# Recognizing a Mixed Surface on a DUF1659 Protein

An antibody meeting this site on a DUF1659 domain-containing protein from Lactobacillaceae faced a problem of mixed chemistry. Nonpolar side chains, which shed water readily, lay beside polar groups and exposed backbone, which need new hydrogen-bond partners when buried. All structures and binding outcomes described here were computed, not measured.

Target sequence: MQTNWQKTTITFILGTDDQPAKITLQHAIAAPDAKQVAAFGGYLAGLTGLPFRTALVATQNAVA

Starting antibody Fv: VH: QVQLLQGGAGLLKPSETLSLTCAVYGGSLGLYEWSWIRQPPGKGLEWIGEIYVGFHTYYNPSLESRISISVDTSKNQVFLRVRFVTAADTAVYFCSGFLYISGNNLYIDIWGQGTMVTVSS VL: DIVMTQSPLSLPVTPGEPASISCRSSQSLLDFDGNNDLVWYLQKPGQAPHLLIYLASNRASGVPGRFSGSGSGTDFTLKISRVEVEDVGVYYCMQDFQVPPTFGQGTKLEIK

Modelled complex:
């Protein structure tokens, strides 16, 4: 099975379980570095005043 | 609310470096993705590159060797530099800010007024 | 790069009549969330482009209800149910699916 990477997005989840804020980065590399992603989540938390919860990395590949 | 005001040199000679500024008012640089887009006279739009402050910078592969995009967080400004310009770089240059908050269906896409750059032949 | 092809490139219309603009991408713009990463812009003379439609079918804030977007995958349409004089300008589709984002050639809407 061959796959072709198409896109990766990162969704930063901030705030609380009851009121999450989800900031989506539309363009990311195929395998983002986890420490970089977490550090940016912390940076966004500082800017928004909302606690950083987690980041979801989603990758789409086409199978041909 | 967020407003973009562009500045920088408009008339250049071949081989010079194009330097443009995009001043951001009413918003934080770090929250938005900042892009540069250009439009040659009478032609369509070409994406130049983008920056997320402190995270990533991507460039159009066709221009990558000559471009730099940077920020000055103390001045709340985004910069574009294009080295070794030629007449083919003559265009209106736009800066643009983008923020997508998916849980709230908030999609923000804001553009500066554009700066005409002419490179003499 | 994903190639975006618009048709028609020139669209003369009579005010009050409908208009339709087609945009086709060289590959699917459908992401894993079920969204199509397709944007429509209007560029009025002497201005920057401004957002009309995002994610193929969502009207941006402040955009009149006569504008609608539809389509999925590779085929997208922008419709204006009743063209008004203020709608003149160049309409661009753009894919935001992957870097580099790319634009269609533009469709110039003019009053006949």
């Amino acid at each position: 099975m061959q796959t072709n990477w198409q896109k990766t997005t990162i969704t930063f989840i901030l705030g609380t379980d009851d009121q999450p804020a989800k900031i989506t980065l539309q363009h990311a590399i195929a395998a983002p570095d986890a420490k970089q992603v977490a550090a940016f989540g912390g940076y966004l938390a500082g800017l928004t005043g909302l606690p950083f919860r987690t980041a979801l990395v989603a990758t789409q590949n086409a199978v041909a | 609310q967020v407003q973009l005001l562009q500045g920088g040199a408009g008339l250049l000679k071949p081989s010079e470096t194009l330097s443009l500024t995009c001043a951001v008012y009413g918003g934080s640089l770090g929250l938005y993705e900042w892009s540069w887009i250009r439009q040659p006279p009478g032609k369509g739009l070409e994406w130049i590159g983008e920056i997320y402050v402190g995270f990533h910078t991507y460039y159009n592969p066709s221009l990558e060797s000559r471009i730099s995009i940077s920020v000055d967080t103390s001045k709340n400004q985004v910069f574009l530099r294009v080295r070794f310009v030629t007449a083919a770089d003559t265009a209106v240059y736009f800066c643009s800010g983008f923020l997508y908050i998916s849980g709230n269906n908030l999609y923000i896409d804001i553009w500066g007024q554009g700066t005409m750059v002419t490179v003499s032949s | 790069d994903i190639v975006m092809t618009q048709s028609p490139l020139s669209l003369p219309v009579t005010p009050g009549e409908p208009a339709s603009i087609s945009c086709r991408s060289s590959q699917s713009l459908l992401d894993f969330d079920g969204n199509n990463d397709l944007v429509w812009y209007l560029q009025k003379p002497g201005q920057a482009p401004h957002l009309l439609i995002y994610l193929a079918s969502n009207r941006a804030s402040g955009v009149p209800g006569r504008f609608s977007g539809s389509g999925s995958g590779t085929d997208f349409t922008l419709k204006i149910s009743r063209v008004e004089v203020e709608d003149v300008g160049v309409y661009y589709c753009m894919q935001d699916f992957q870097v580099p984002p790319t634009f269609g050639q533009g469709t110039k809407l003019e009053i006949k």

Numbering runs sequentially along each chain. Initially, heavy-chain CDR-H2 covered the target's Leu25 and Phe40, while CDR-H3 paired with its backbone at Lys22 and Thr24. The light chain engaged target Gln6, Lys7 and Gln60, and both chains met His27. Each variant was built on the running best and compared with it.

## Heavy-chain F55G+Y58N and light-chain F32N

Heavy-chain F55G+Y58N with light-chain F32N made binding far less likely, by the model. No reliable complex emerged. The mutations removed aromatic rings that had covered target Leu25 and Phe40, His27 and Ile29, and Ala58 and Gln60, respectively. Lost burial was a plausible cause, though no single mutation could be blamed.

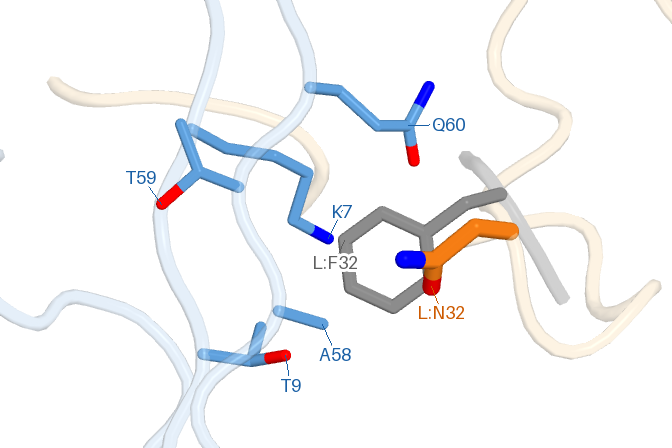
Light-chain F32N near target Ala58 and Gln60, with the old side chain gray, the new one orange and target residues blue. Throughout, dashed lines are the polar contacts of just the one model drawn; the description keeps to bonds found in a majority of the models.

## Light-chain V99Q

With light-chain V99Q, the predicted likelihood of binding fell sharply. Valine had rested against target His27. Glutamine kept that contact, reached Trp5 and hydrogen-bonded to the target's backbone, but light-chain Asp96 lost its backbone bonds to target Gln26 and His27. The longer, polar side chain apparently disturbed an arrangement worth more than its additions.

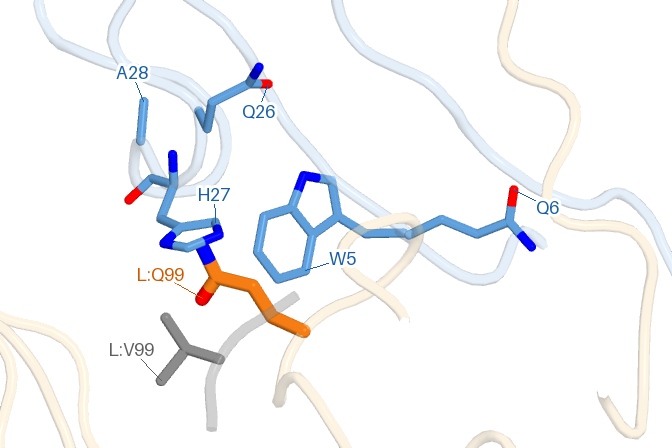
Light-chain V99Q near target Trp5, Gln6 and His27.

## Heavy-chain S102T and light-chain Q98T

The variant combining heavy-chain S102T and light-chain Q98T was less likely to bind, by the model. Both positions kept their bonds to the target's backbone, but heavy-chain Thr102 lacked serine's hydrogen bond to target Thr24. Nearby packing also thinned, perhaps because branched threonine fitted poorly at one position or both.

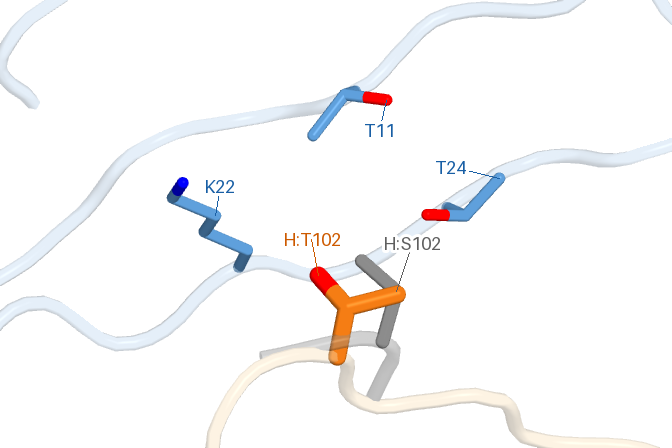
Heavy-chain S102T near target Lys22 and Thr24.

## Heavy-chain E50K and light-chain F32Q

Pairing heavy-chain E50K with light-chain F32Q left a variant the model judged far less likely to bind. It could not be placed with confidence. Lysine reversed the charge of a hydrogen-bond partner of target His27, while glutamine removed the ring beside target Ala58. Either might have been responsible.

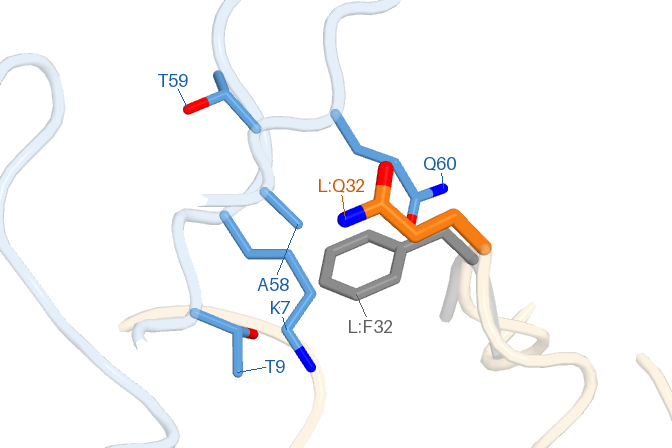
Light-chain F32Q near target Thr9, Ala58 and Gln60.

## Heavy-chain G30S and light-chain F97L+Q98E

Binding became less likely in the model after heavy-chain G30S and light-chain F97L+Q98E. Serine gained a hydrogen bond to target Tyr43, which glycine had only grazed. However, leucine lost phenylalanine's contact with target Gln60, and glutamate lost glutamine's bond to the target's Gln6 backbone. Light-chain Asp96 also shed its backbone bonds, so light-chain losses may have dominated.

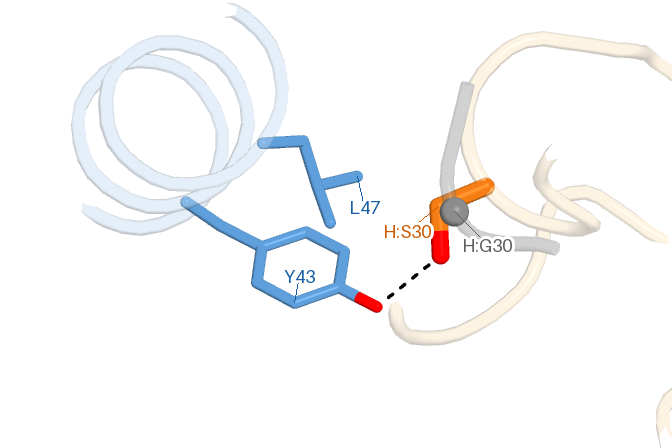
Heavy-chain G30S near target Tyr43 and Leu47.

## Heavy-chain Y58E and light-chain D96N+F97Y

Heavy-chain Y58E plus light-chain D96N+F97Y lowered the modelled chance of binding. Glutamate gave up tyrosine's hold on target His27 and Ile29. Asparagine still bonded to target His27 but not Gln26, and the new tyrosine traded packing against target Gln6 for bonds to Lys7 and Gln60. These polar gains apparently fell short of the losses.

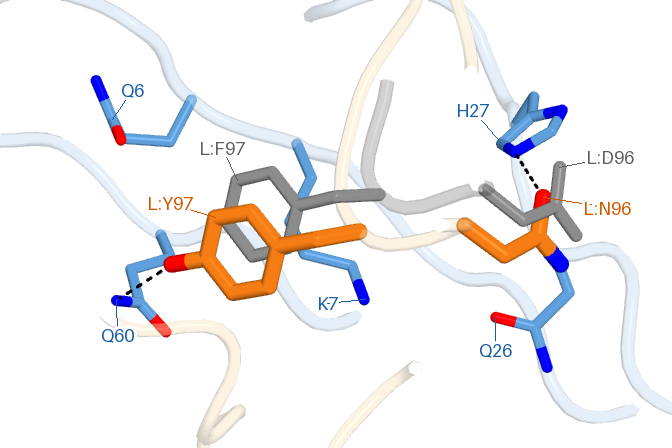
Light-chain D96N+F97Y near target Lys7, His27 and Gln60.

## Heavy-chain Y58N and light-chain F32Y

Heavy-chain Y58N with light-chain F32Y was more likely to bind, by the model, and became the running best. Asparagine left target Ile29 and bonded to the His27 backbone, while heavy-chain Tyr52 gained a bond to the target's Gln26 backbone. Light-chain Tyr32 touched fewer residues than phenylalanine but still met target Ala58 and Gln60. Neither mutation was isolated, although Y58N alone now seemed an unlikely explanation for the earlier collapse.

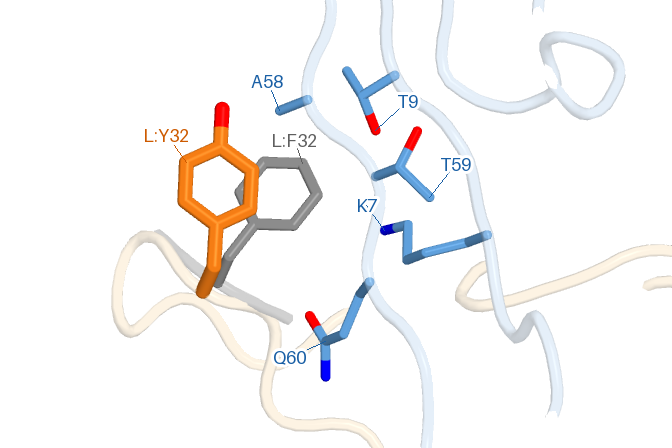
Light-chain F32Y near target Ala58 and Gln60.

## Heavy-chain G54A and light-chain F97I

The model rated heavy-chain G54A with light-chain F97I less likely to bind. Alanine's methyl group reached target Tyr43, but isoleucine retained only target Gln6 from the ring's contacts. Light-chain Asp37 lost its bond to target Gln26, and light-chain Asp96 its backbone bonds. The ring may have helped position these polar neighbors.

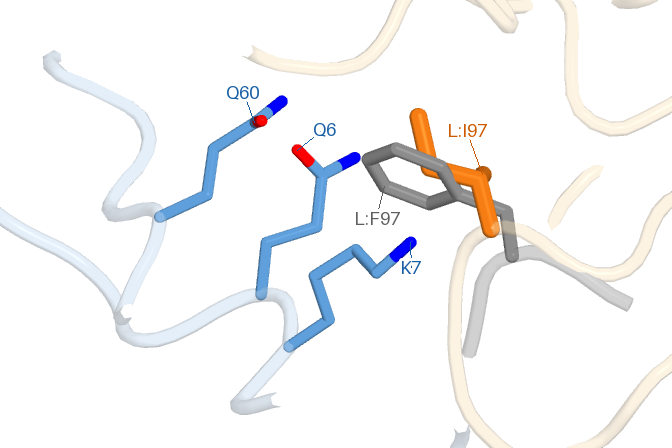
Light-chain F97I near target Gln6, Lys7 and Gln60.

## Heavy-chain G30F+G103Y

Heavy-chain G30F+G103Y reduced the predicted likelihood of binding. Where glycines had made little contact, phenylalanine met target Tyr43 and Leu47, and tyrosine met Gln19 and Ala21. Heavy-chain Tyr100 lost its packing against target Thr24, but the contacts did not clearly explain the decline. The loops may have needed glycine's conformational freedom.

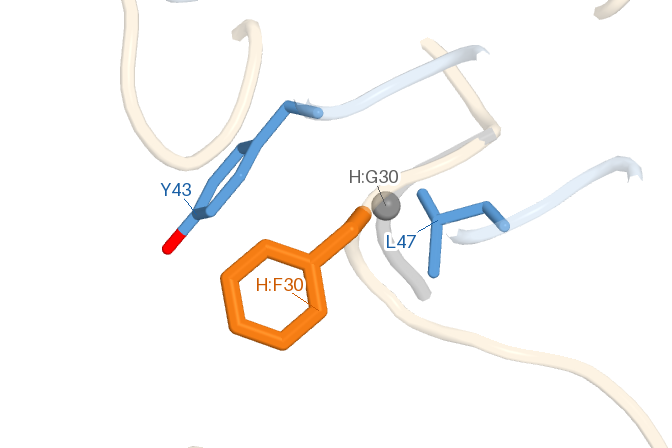
Heavy-chain G30F near target Tyr43 and Leu47.

## Heavy-chain I101D

The single mutation heavy-chain I101D made binding more likely, by the model, and was carried forward. Isoleucine had only skimmed the target strand. Aspartate lay against target Ala21 and Ile23 and hydrogen-bonded to the Lys22 backbone. An exposed strand offers backbone NH groups, which probably suited a carboxylate better than a hydrocarbon.

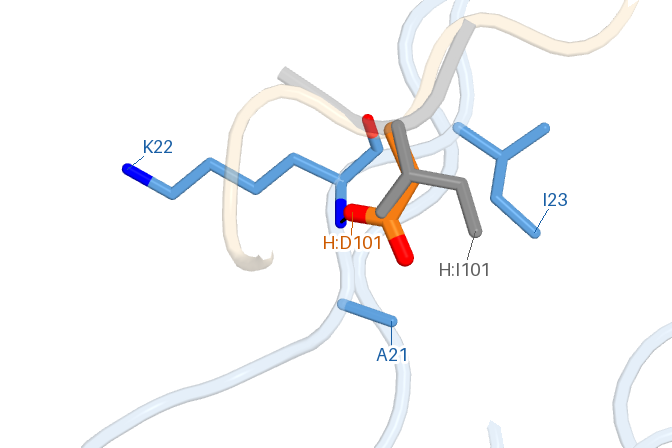
Heavy-chain I101D near target Ala21, Lys22 and Ile23.

## Heavy-chain F55M+H56Y+N58Y

With heavy-chain F55M+H56Y+N58Y, the modelled chance of binding rose, giving a new running best. Methionine kept target Leu25, Gln36 and Phe40 but relinquished Ile10 and Val37. Heavy-chain Tyr56 exchanged histidine's bond to the target's His27 backbone for packing against Leu25, Ala28 and Ile29. Restored heavy-chain Tyr58 bonded to the backbone of target His27 and Ile29. Together they plausibly covered this nonpolar stretch better while satisfying its backbone.

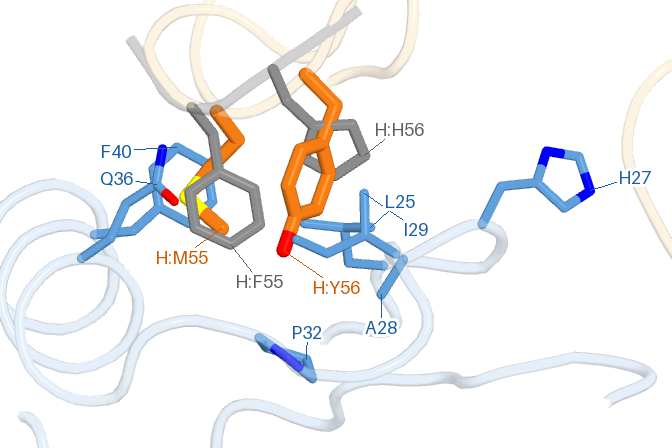
Heavy-chain F55M+H56Y near target Leu25, Ile29 and Phe40.

## Heavy-chain Y56S

Heavy-chain Y56S was less likely to bind, by the model. Serine lost the contacts with target Leu25, Ala28 and Ile29, and heavy-chain Tyr52 lost its bonds to the target's backbone. This isolated change suggested that the ring both buried surface and steadied its neighbor.

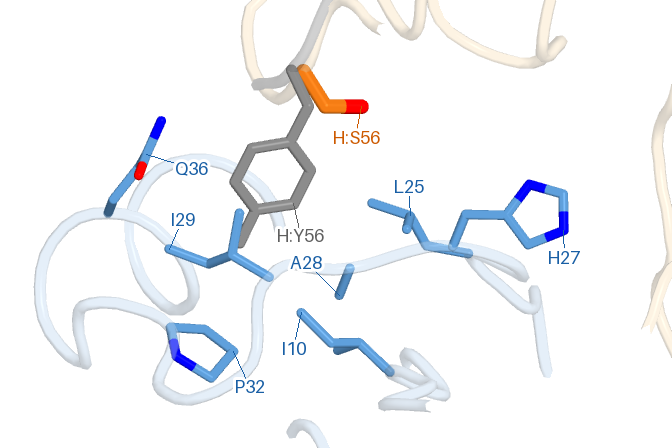
Heavy-chain Y56S near target Leu25, Ala28 and Ile29.

## Light-chain D31V

Light-chain D31V left the predicted likelihood of binding essentially unchanged and was not retained. Aspartate and valine alike only brushed target Lys7 and Gln60, so the charge seemed dispensable in this design.

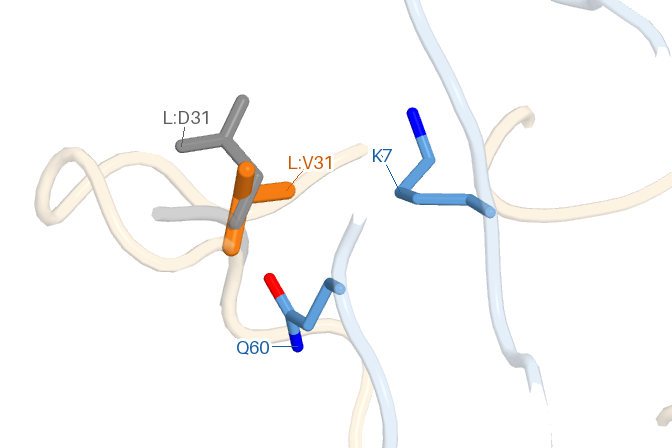
Light-chain D31V near target Lys7 and Gln60.

## Heavy-chain Y56L+Y58V and light-chain F97I

After heavy-chain Y56L+Y58V and light-chain F97I, the model found binding far less likely. Leucine retained only target Ala28, valine lacked tyrosine's bonds to the target's backbone, and isoleucine lost target Lys7. Smaller aliphatic side chains apparently could not collectively replace the rings' reach and hydrogen bonding.

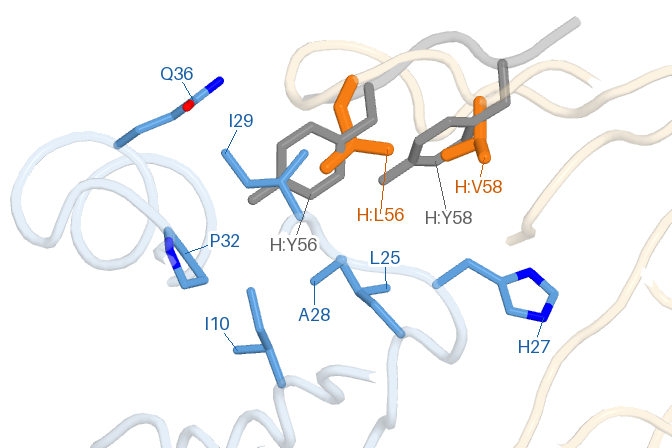
Heavy-chain Y56L+Y58V near target His27, Ala28 and Ile29.

## Heavy-chain N104Q

Heavy-chain N104Q was about as likely to bind as the running best, by the model, and was set aside. The longer glutamine reached target Ala21 and bonded to the Gln19 backbone, contacts that asparagine had scarcely made. At this peripheral position, they may only have replaced interactions with water.

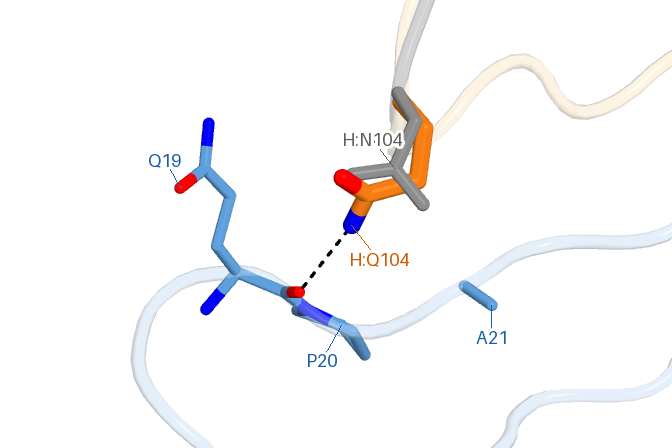
Heavy-chain N104Q near target Gln19 and Ala21.

## The resulting antibody

The best design carried heavy-chain F55M+H56Y+I101D and light-chain F32Y, with heavy-chain Y58N reversed. By the model, it was far more likely to bind than the starting antibody, and its interface was predicted with confidence.

Final sequence: VH: QVQLLQGGAGLLKPSETLSLTCAVYGGSLGLYEWSWIRQPPGKGLEWIGEIYVGMYTYYNPSLESRISISVDTSKNQVFLRVRFVTAADTAVYFCSGFLYDSGNNLYIDIWGQGTMVTVSS VL: DIVMTQSPLSLPVTPGEPASISCRSSQSLLDYDGNNDLVWYLQKPGQAPHLLIYLASNRASGVPGRFSGSGSGTDFTLKISRVEVEDVGVYYCMQDFQVPPTFGQGTKLEIK

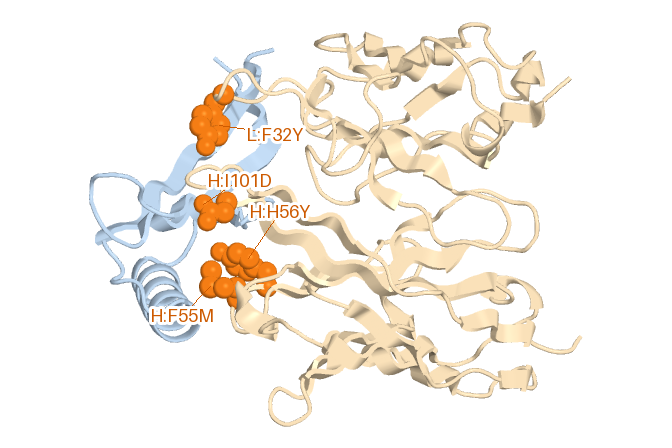
The final complex, with the target pale blue, the antibody pale orange and side chains differing from the start as orange spheres.

## What the target asked of a binder

The predictions favored large side chains over target Leu25, Ile29 and Phe40, supplied by heavy-chain Met55 and Tyr56, with heavy-chain Tyr52 and Tyr58 bonding to the nearby backbone. Along the target strand from Ala21 to Thr24, they favored a hydrogen-bond acceptor, heavy-chain Asp101, beside the backbone pairing of heavy-chain Tyr100 and Ser102.

Target His27 was best served in the model by polar partners, heavy-chain Glu50 and light-chain Asp96, alongside compact light-chain Val99. Light-chain Asp37 held a salt bridge to target Lys7, though it was never mutated. Aromatic rings at light-chain positions 32 and 97 appeared preferable, on evidence from combined mutations only.

The predictions disfavored shrinking heavy-chain Tyr56, placing glutamine at light-chain position 99 and, less certainly, reversing the charge of heavy-chain Glu50 or replacing loop glycines. Added contacts brought no predicted gain when the light chain's hydrogen bonds to target Gln26 and His27 were sacrificed.